# A nanobody against a BlaI/MecI/CopY family regulator

The target is a BlaI/MecI/CopY family transcriptional regulator from Planosporangium, or possibly one domain of it: MLDQASPTKADLERDVISMLASGDQPMTLEQVRERLGRTVMATTVMAVLNRLLEQGLARCEWVGRSCLYTAAPDRAELAAGRIRAVLDAGGDRRAVLTRFVAMLPPDAERVLIDLLRQGHPELADGR

The starting nanobody (VHH): EVQLVESGGGVVQPGGSLRLSCVASRIISGLRFMAWYRQTPGNQRDWLATILSSGNTGYADSVKGRFTVSRDNAKNTVYLQMNSLRPEDTALYYCRDEETGYWGQGTLVTVSS

The two are predicted to dock like this:
């Protein structure tokens, strides 16, 4: 793979979710931008943060005139959001999912199969 | 099995330079979102520098212009080039994989005359 394209919004979402999830402290938009590199425009960072708020993956607490961003407190929901961001950034979704499934431990693989069958009753007949 | 191993720390005079290395497991980390932190006794770890898969880098104001983060994907290694070192740069330096949250064990940098 020789893709050297600039970061997409999906790439930035993945990075910002990870930054918020692993951080011990809430962050302002400026602090998030500082870590991403100031070549990323402030409006782009704002758009990414607003999308994460809309998706319920981040929260904003106002302190004075600044919003402090944190990752959403539901760990499972946060982890699911990070997985989705990785899929959206990965380019070839089928290839990524194929590799992801191959890496699953057997217990997680079984859980995934069961969950997919619950959401898609037609798959349950094809066991 | 996740191992981040820092190296390159040591004793250096003020104004000197050091290059730290952080080697990561290739299977677990793609070096997609890596960062350097440092810690002095009794304090929390302070963020210093970030390198993203895009090649974008970010720096804390305290090190901007003196420190440079870089990555060699073929060696599964992230570097921190530290120039114009000052006594206040004395700390235990850590790399972190921000995607996984895993920390290295740290490498000590001492800047003293």
């Amino acid at each position: 793979m020789l893709d050297q394209a600039s970061p997409t919004k999906a790439d930035l979402e993945r990075d910002v979710i990870s930054m918020l999830a692993s951080g011990d402290q809430p962050m302002t938009l400026e602090q998030v931008r500082e870590r991403l590199g100031r070549t990323v425009m402030a409006t782009t960072v704002m758009a990414v943060l607003n999308r994460l708020l809309e998706q319920g993956l981040a929260r904003c607490e106002w302190v004075g005139r600044s919003c402090l961003y944190t990752a959403a407190p539901d760990r499972a929901e946060l982890a699911a959001g990070r997985i989705r961001a990785v899929l959206d950034a990965g380019g070839d979704r089928r290839a990524v999912l194929t590799r992801f499934v191959a890496m699953l431990p057997p217990d997680a693989e079984r859980v995934l199969i069961d969950l997919l069958r619950q959401g898609h009753p037609e798959l349950a007949d094809g066991r | 099995e996740v191992q981040l191993v820092e190296s390159g720390g040591g004793v250096v005079q003020p104004g000197g330079s050091l290059r730290l290395s952080c080697v990561a497991s290739r299977i677990i980390s793609g070096l997609r979102f890596m960062a350097w932190y440092r810690q002095t006794p009794g304090n929390q770890r302070d963020w210093l520098a970030t390198i993203l898969s895009s090649g974008n880098t970010g720096y804390a104001d305290s090190v901007k212009g003196r420190f440079t983060v870089s990555r060699d994907n073929a060696k599964n290694t992230v570097y921190l080039q530290m120039n114009s070192l000052r006594p206040e740069d004395t700390a235990l330096y850590y790399c972190r994989d921000e995607e996984t949250g895993y920390w290295g064990q740290g490498t000590l940098v001492t800047v003293s005359s």

The site includes the target's helical residues R14, D15, S18, M19, S22, E34, R35, L36 and R82, along with loop residues such as P7, G37, R38 and T39. Numbering is sequential along each chain and follows no antibody scheme.

All structures and outcomes here are computed, and none has been checked by experiment. Each design is made from, and compared with, the best one so far, called the baseline.

## CDR1, CDR3 and the target's helical face

What does R32Y/F33W/S54W do? In CDR1, R32 forms a salt bridge with the target's D15 and leans on R14, while F33 rests against D15, S18 and M19. S54 in CDR2 touches the target's P7.

Prediction: The design ranks far lower and is dropped. It cannot be placed on the target with confidence, so its contacts are unknown. The added bulk or the missing positive charge could be responsible, but the edits cannot be judged separately.

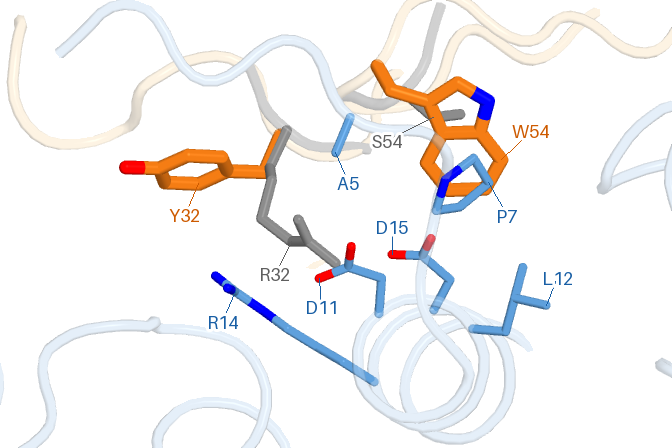
S54W and R32Y, overlaid on the baseline's pose near the target's P7, R14 and D15, with old side chains gray, new ones orange and target residues blue. Only one of the repeated predictions is pictured each time, with dashes for its possible hydrogen bonds; only those that persist from model to model count as bonds in the text.

How does G101A fare? This CDR3 glycine has no consistent contact with the target.

Prediction: The edit is tolerated, leaving the rank about the same, and G101 stays. Alanine makes no lasting contact either, which probably explains the small effect. Elsewhere, R32 gains a salt bridge to the target's D11, and R96 a hydrogen bond to the target's S22.

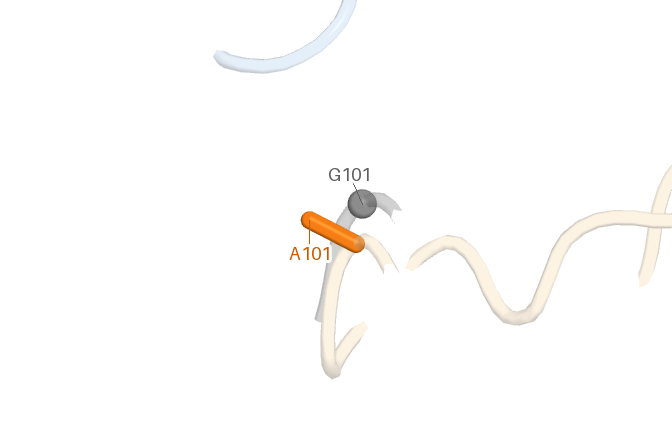
G101A, with no target residue near enough to be drawn.

What about R96K? R96 in CDR3 lies against the target's S22 and hydrogen-bonds to its backbone.

Prediction: This design ranks higher and becomes the baseline. Lysine keeps the backbone hydrogen bond but no longer packs against S22. Its slimmer tip may supply the same charge with an easier fit, though the contacts alone do not explain the gain.

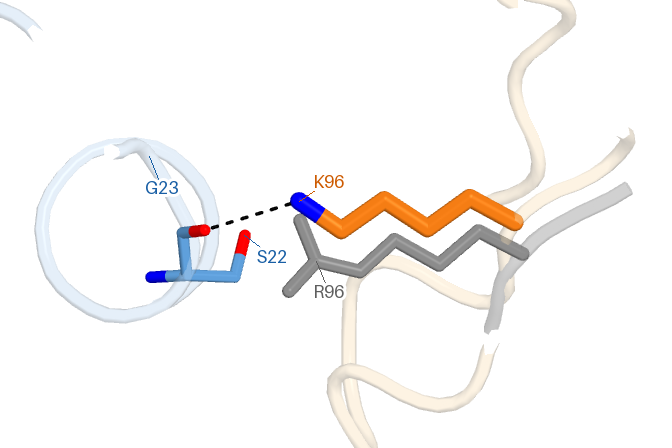
R96K beside the target's S22 and G23.

What happens with F33L? The ring of F33 covers the target's D15, S18 and M19.

Prediction: The variant outperforms the baseline in silico, so L33 is carried forward. Leucine still meets D15 and M19 but leaves S18, and the binder's E99 loses a hydrogen bond to that serine. With no new contact to credit, one possibility is that a smaller aliphatic side chain sits more comfortably against the helix.

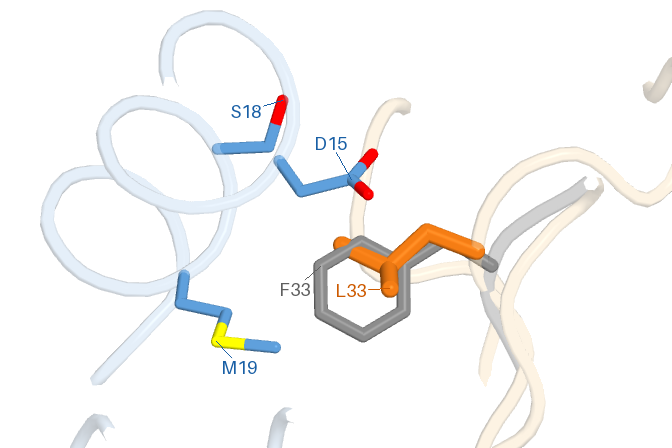
F33L facing the target's D15, S18 and M19.

## CDR2 and the neighboring loops

How does L33F/T57V/G58S compare? L33 rests on the target's D15 and M19. In CDR2, T57 grazes the target's L36 and G37, and G58 grazes E34, R35 and G37.

Prediction: The combination is harmful and is set aside. F33 again reaches the target's S18, S58 hydrogen-bonds to the backbone of R35, and V57 has no stable contact. The binder's S53 gains hydrogen bonds to the target's D15, and its D61 a salt bridge to R38. However, R32 loses its salt bridges to the target's D11 and D15, and N56 its hydrogen bond to T39. Those losses may outweigh the gains, and the result fits the earlier preference for leucine without isolating it.

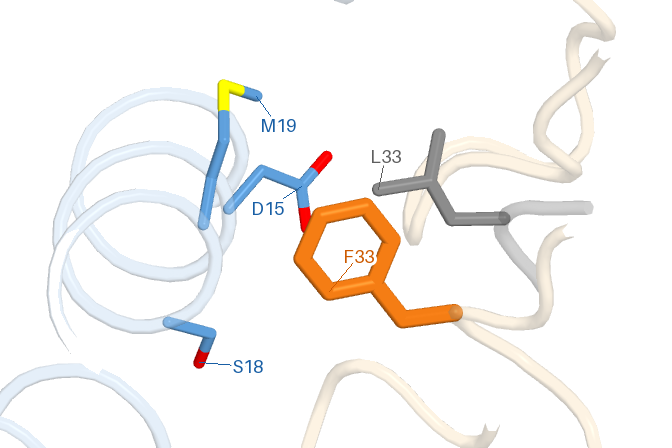
L33F against the target's D15, S18 and M19.

What comes of T57V/Y59I/E99D? T57 brushes the target's L36 and G37, and Y59 brushes E34. E99 in CDR3 forms a salt bridge with the target's R14, but also sits near the like charge of D15.

Prediction: Together the edits are advantageous, and all three enter the baseline. V57 and I59 keep the same light contacts. D99 gives up the R14 salt bridge and hydrogen-bonds to the target's S18, while its backbone bonds to R82. K96 gains a hydrogen bond to the target's S22, and R32 loses its salt bridge to D11. The shorter acid may help by avoiding D15, but no single edit can take the credit.

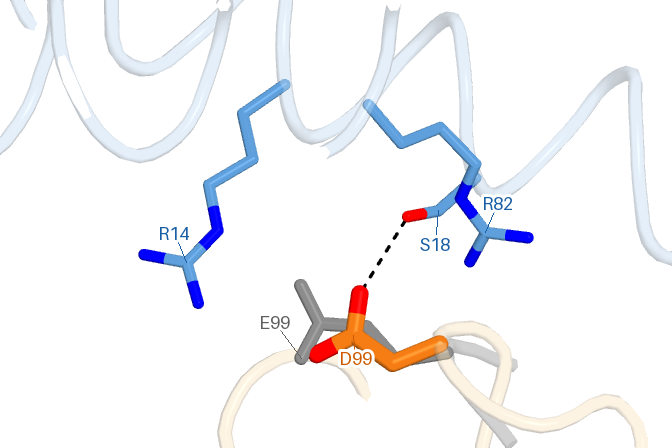
E99D among the target's R14, S18 and R82.

What does G101A do on this baseline? G101 now just reaches the target's S22.

Prediction: The rank is essentially unchanged, and glycine is retained. Alanine settles against S22, so there seems to be room for a methyl group but little to gain from it.

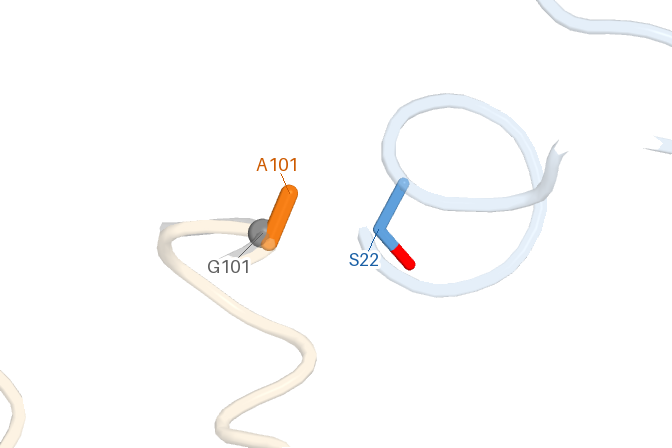
G101A next to the target's S22.

How does N56L turn out? N56 in CDR2 lies against the target's P7 and hydrogen-bonds to T39.

Prediction: It ranks lower, and N56 stays. Leucine is similar in size and keeps the P7 contact, but its side chain cannot form hydrogen bonds. Losing the link to T39 is the likely cost.

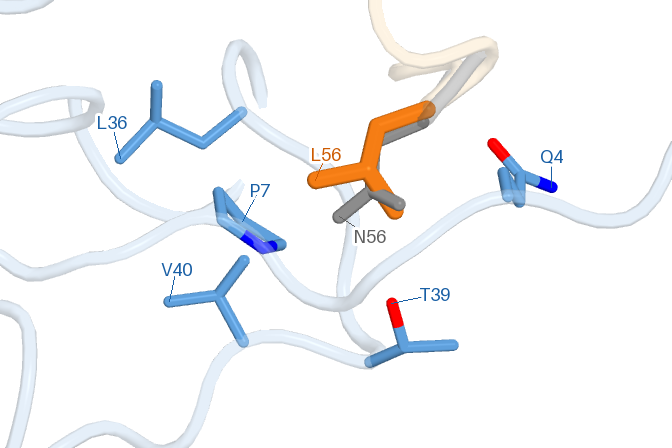
N56L near the target's P7, L36 and T39.

What is the effect of L52V/S54D/I59L? Within CDR2, L52 sits against the target's D15 and L36, S54 against P7, and I59 lightly against E34.

Prediction: This set is strongly damaging and is discarded. V52 retains L36 but no longer reaches D15, while D54 and L59 keep their predecessors' contacts. Poorer packing at 52 could matter, as could a new negative charge beside a nonpolar proline, but the causes are not separated.

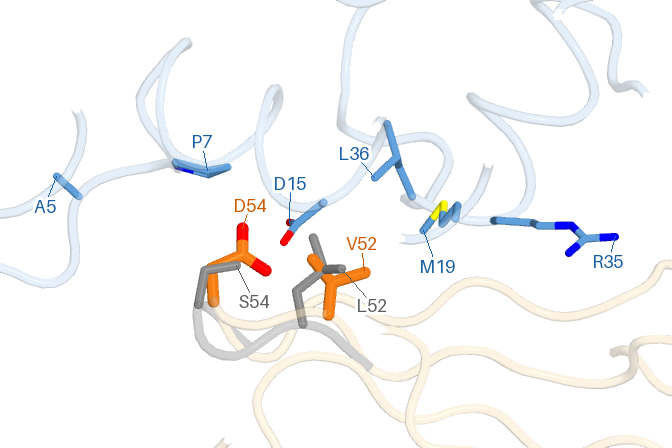
L52V and S54D near the target's P7, D15 and L36.

Where does S54F/G55A/G58D lead? S54 touches the target's P7, G55 has no regular partner, and G58 skims the target's stretch from E34 to G37.

Prediction: The design underperforms badly in silico, and the baseline stands. No reliable pose emerges. Glycines allow tight turns and close approach, so replacing them might distort CDR2 or crowd the target, though the phenylalanine may also contribute.

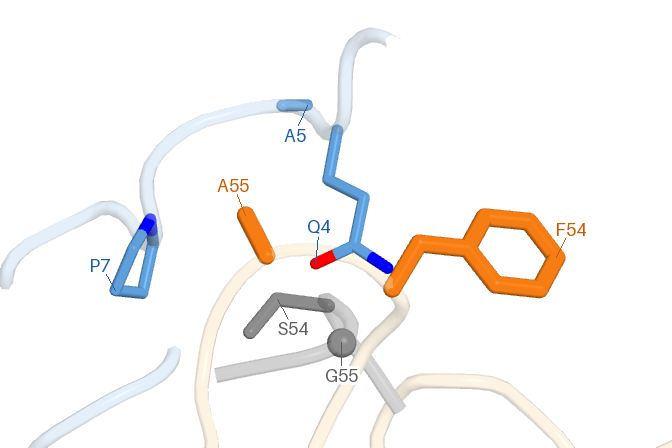
S54F and G55A, overlaid on the baseline's pose near the target's Q4, A5 and P7.

What about N56S/V57T/D99K? N56 contacts the target's P7 and T39, and V57 grazes L36 and G37. D99 hydrogen-bonds to the target's S18 and, through its own backbone, to R82.

Prediction: The variant ranks far lower and is not kept. S56 loses T39 and only brushes P7, T57 behaves like the valine, and K99 merely grazes S18. R32 also loses its hold on the target's R14 and D15, and K96 a hydrogen bond to S22. Lysine may be unwelcome near the target's R14 and R82, but with polar links lost in several places, it cannot be singled out.

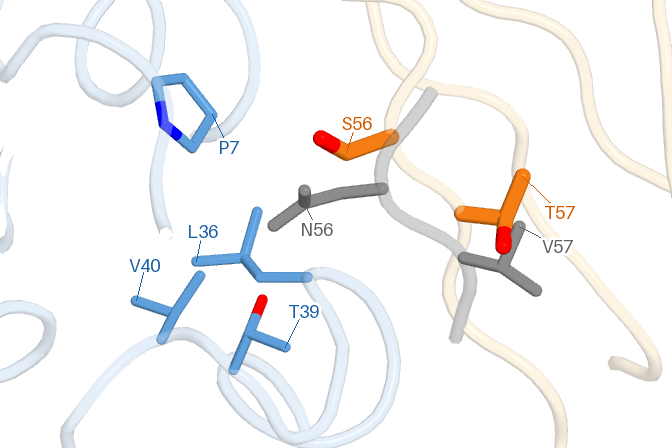
N56S and V57T near the target's P7, L36 and T39.

## Polar contacts along the helix

How does G101K fare? The glycine makes only glancing contact with the target's S22.

Prediction: Lysine is harmful here, so G101 remains. It packs against the target's A21 and S22 and hydrogen-bonds to the backbone of A21, but also brings its positive charge close to R75. That repulsion, which alanine avoids, plausibly outweighs the added contact.

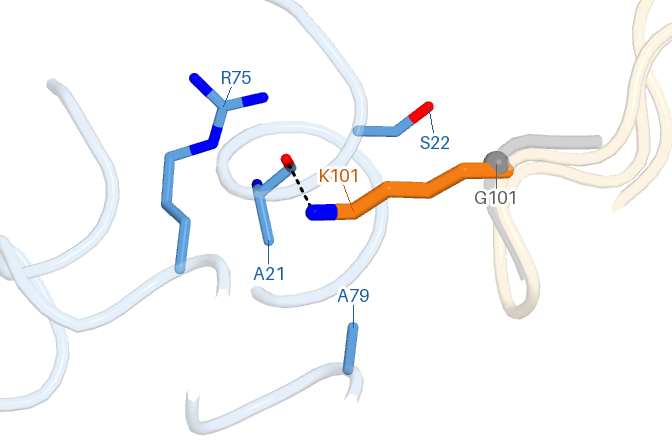
G101K near the target's A21, S22 and R75, with the old binder overlaid on the new pose.

What does R32H change? R32 pairs with the target's D15 and lies along R14 despite their shared charge.

Prediction: Histidine underperforms arginine in silico and is not adopted. It makes no persistent contact, probably because it is shorter and mostly uncharged. The D15 salt bridge and R14 packing appear to be worth the nearby like charge.

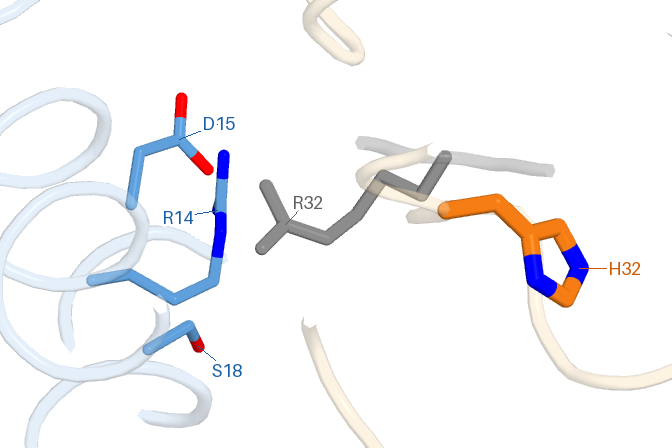
R32H beside the target's R14, D15 and S18.

What happens with D99S? D99 hydrogen-bonds to the target's S18, and its backbone to R82.

Prediction: The edit is damaging, and D99 stays. Serine keeps neither bond and only skims S18. R32 picks up a hydrogen bond to the target's S18, but K96 loses one to S22. Aspartate's reach and charge seem to help organize this part of CDR3.

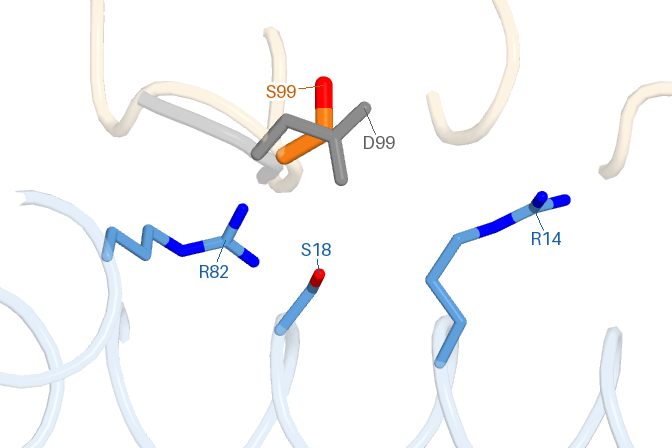
D99S among the target's R14, S18 and R82.

## Close packing in CDR2 and CDR1

How does G58H compare? G58 lies lightly against the target's E34, R35, L36 and G37.

Prediction: This single edit ranks far lower, gives no trustworthy pose and is dropped. The binder's backbone probably passes too close to the target for a ring to fit. The earlier designs with serine or aspartate here also ranked lower, although they carried other edits.

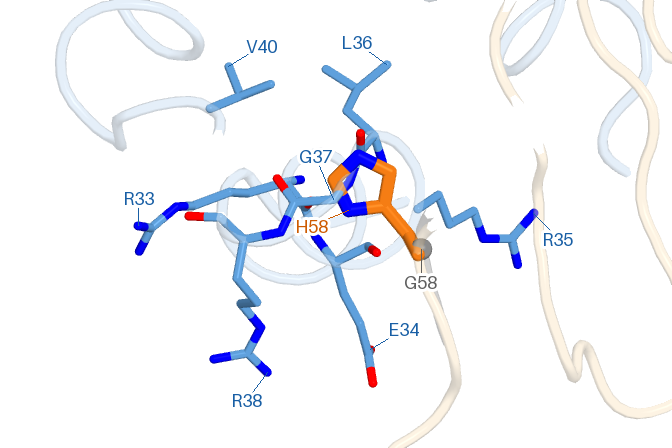
G58H, overlaid on the baseline's pose beside the target's E34, R35, L36 and G37.

What comes of N56Y? The asparagine rests on the target's P7 and hydrogen-bonds to T39.

Prediction: The baseline ranks higher than this variant and is kept. Tyrosine packs on the target's S6 and P7 and hydrogen-bonds to S6, but the T39 bond disappears. L52 also loses its packing on the target's L36, and S54 on P7, suggesting that the ring displaces CDR2. As with leucine, contact with P7 does not seem to make up for T39.

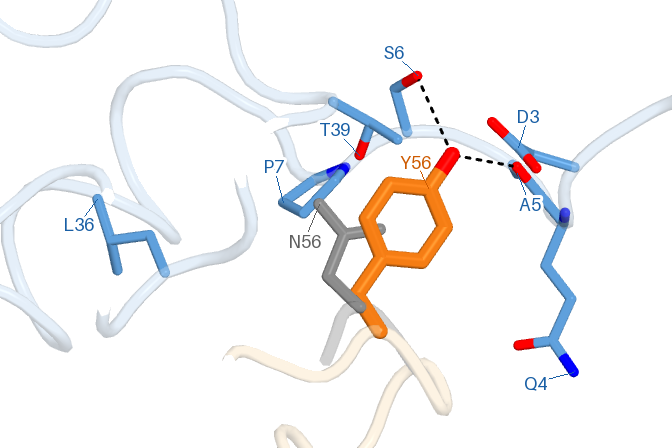
N56Y near the target's S6, P7 and T39.

What does L33P do? L33 nestles against the target's D15 and M19.

Prediction: Proline is very harmful, and leucine is retained. P33 touches D15 but misses M19, and the neighboring R32 loses its contacts with the target's R14 and D15. New contacts, from S53 to the target's D15, E98 to M19 and D99 to R14, do not compensate. Proline's rigid backbone may reshape CDR1.

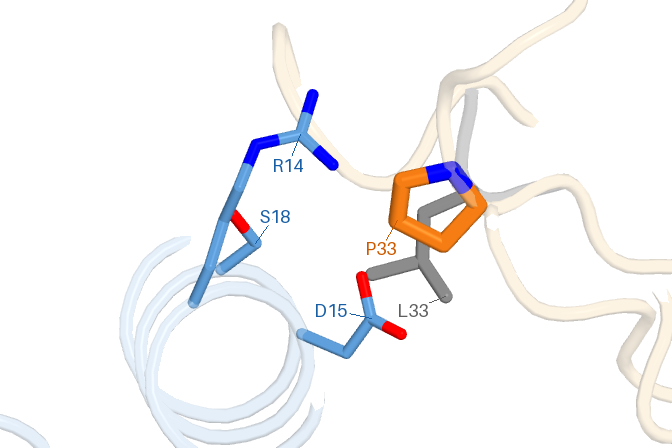
L33P near the target's R14, D15 and S18, with the old binder overlaid on the new pose.

## The final design and what the target favors

The best design carries F33L/T57V/Y59I/R96K/E99D. It ranks far higher than the start, and its predicted interface is moderately confident.

Its sequence: EVQLVESGGGVVQPGGSLRLSCVASRIISGLRLMAWYRQTPGNQRDWLATILSSGNVGIADSVKGRFTVSRDNAKNTVYLQMNSLRPEDTALYYCKDEDTGYWGQGTLVTVSS

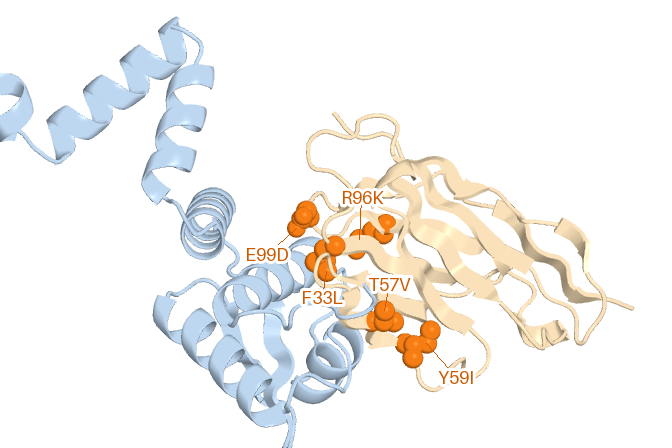
The final complex, with the target pale blue, the binder pale orange and side chains that differ from the start as orange spheres.

In CDR1, the predictions favor a long, positive R32 to pair with the target's D15, and a medium aliphatic L33 against D15 and M19. Leucine is preferred to both phenylalanine and proline.

In CDR2, they favor the amide of N56, which links the target's P7 and T39, and glycine at 58, where space appears tight. L52 packs on the target's D15 and L36, and the small S54 on P7, though both were changed only alongside other edits. V57 and I59 make light contact, and their individual value is unknown.

In CDR3, they favor K96 hydrogen-bonding to the target's S22, and a short acid, D99, at S18 and R82. Either glycine or alanine suits position 101. E98 also bonds to the target's S22, while framework residues Y37, W47 and D61 engage the target's E34, R35 and R38, but none of these binder positions was varied.

Overall, the predictions favor compact side chains and well-placed polar bonds over extra contact. They argue against bulk at 56 or 58, proline at 33, a positive charge near the target's R75, and giving up the links to its D15, S18 or T39.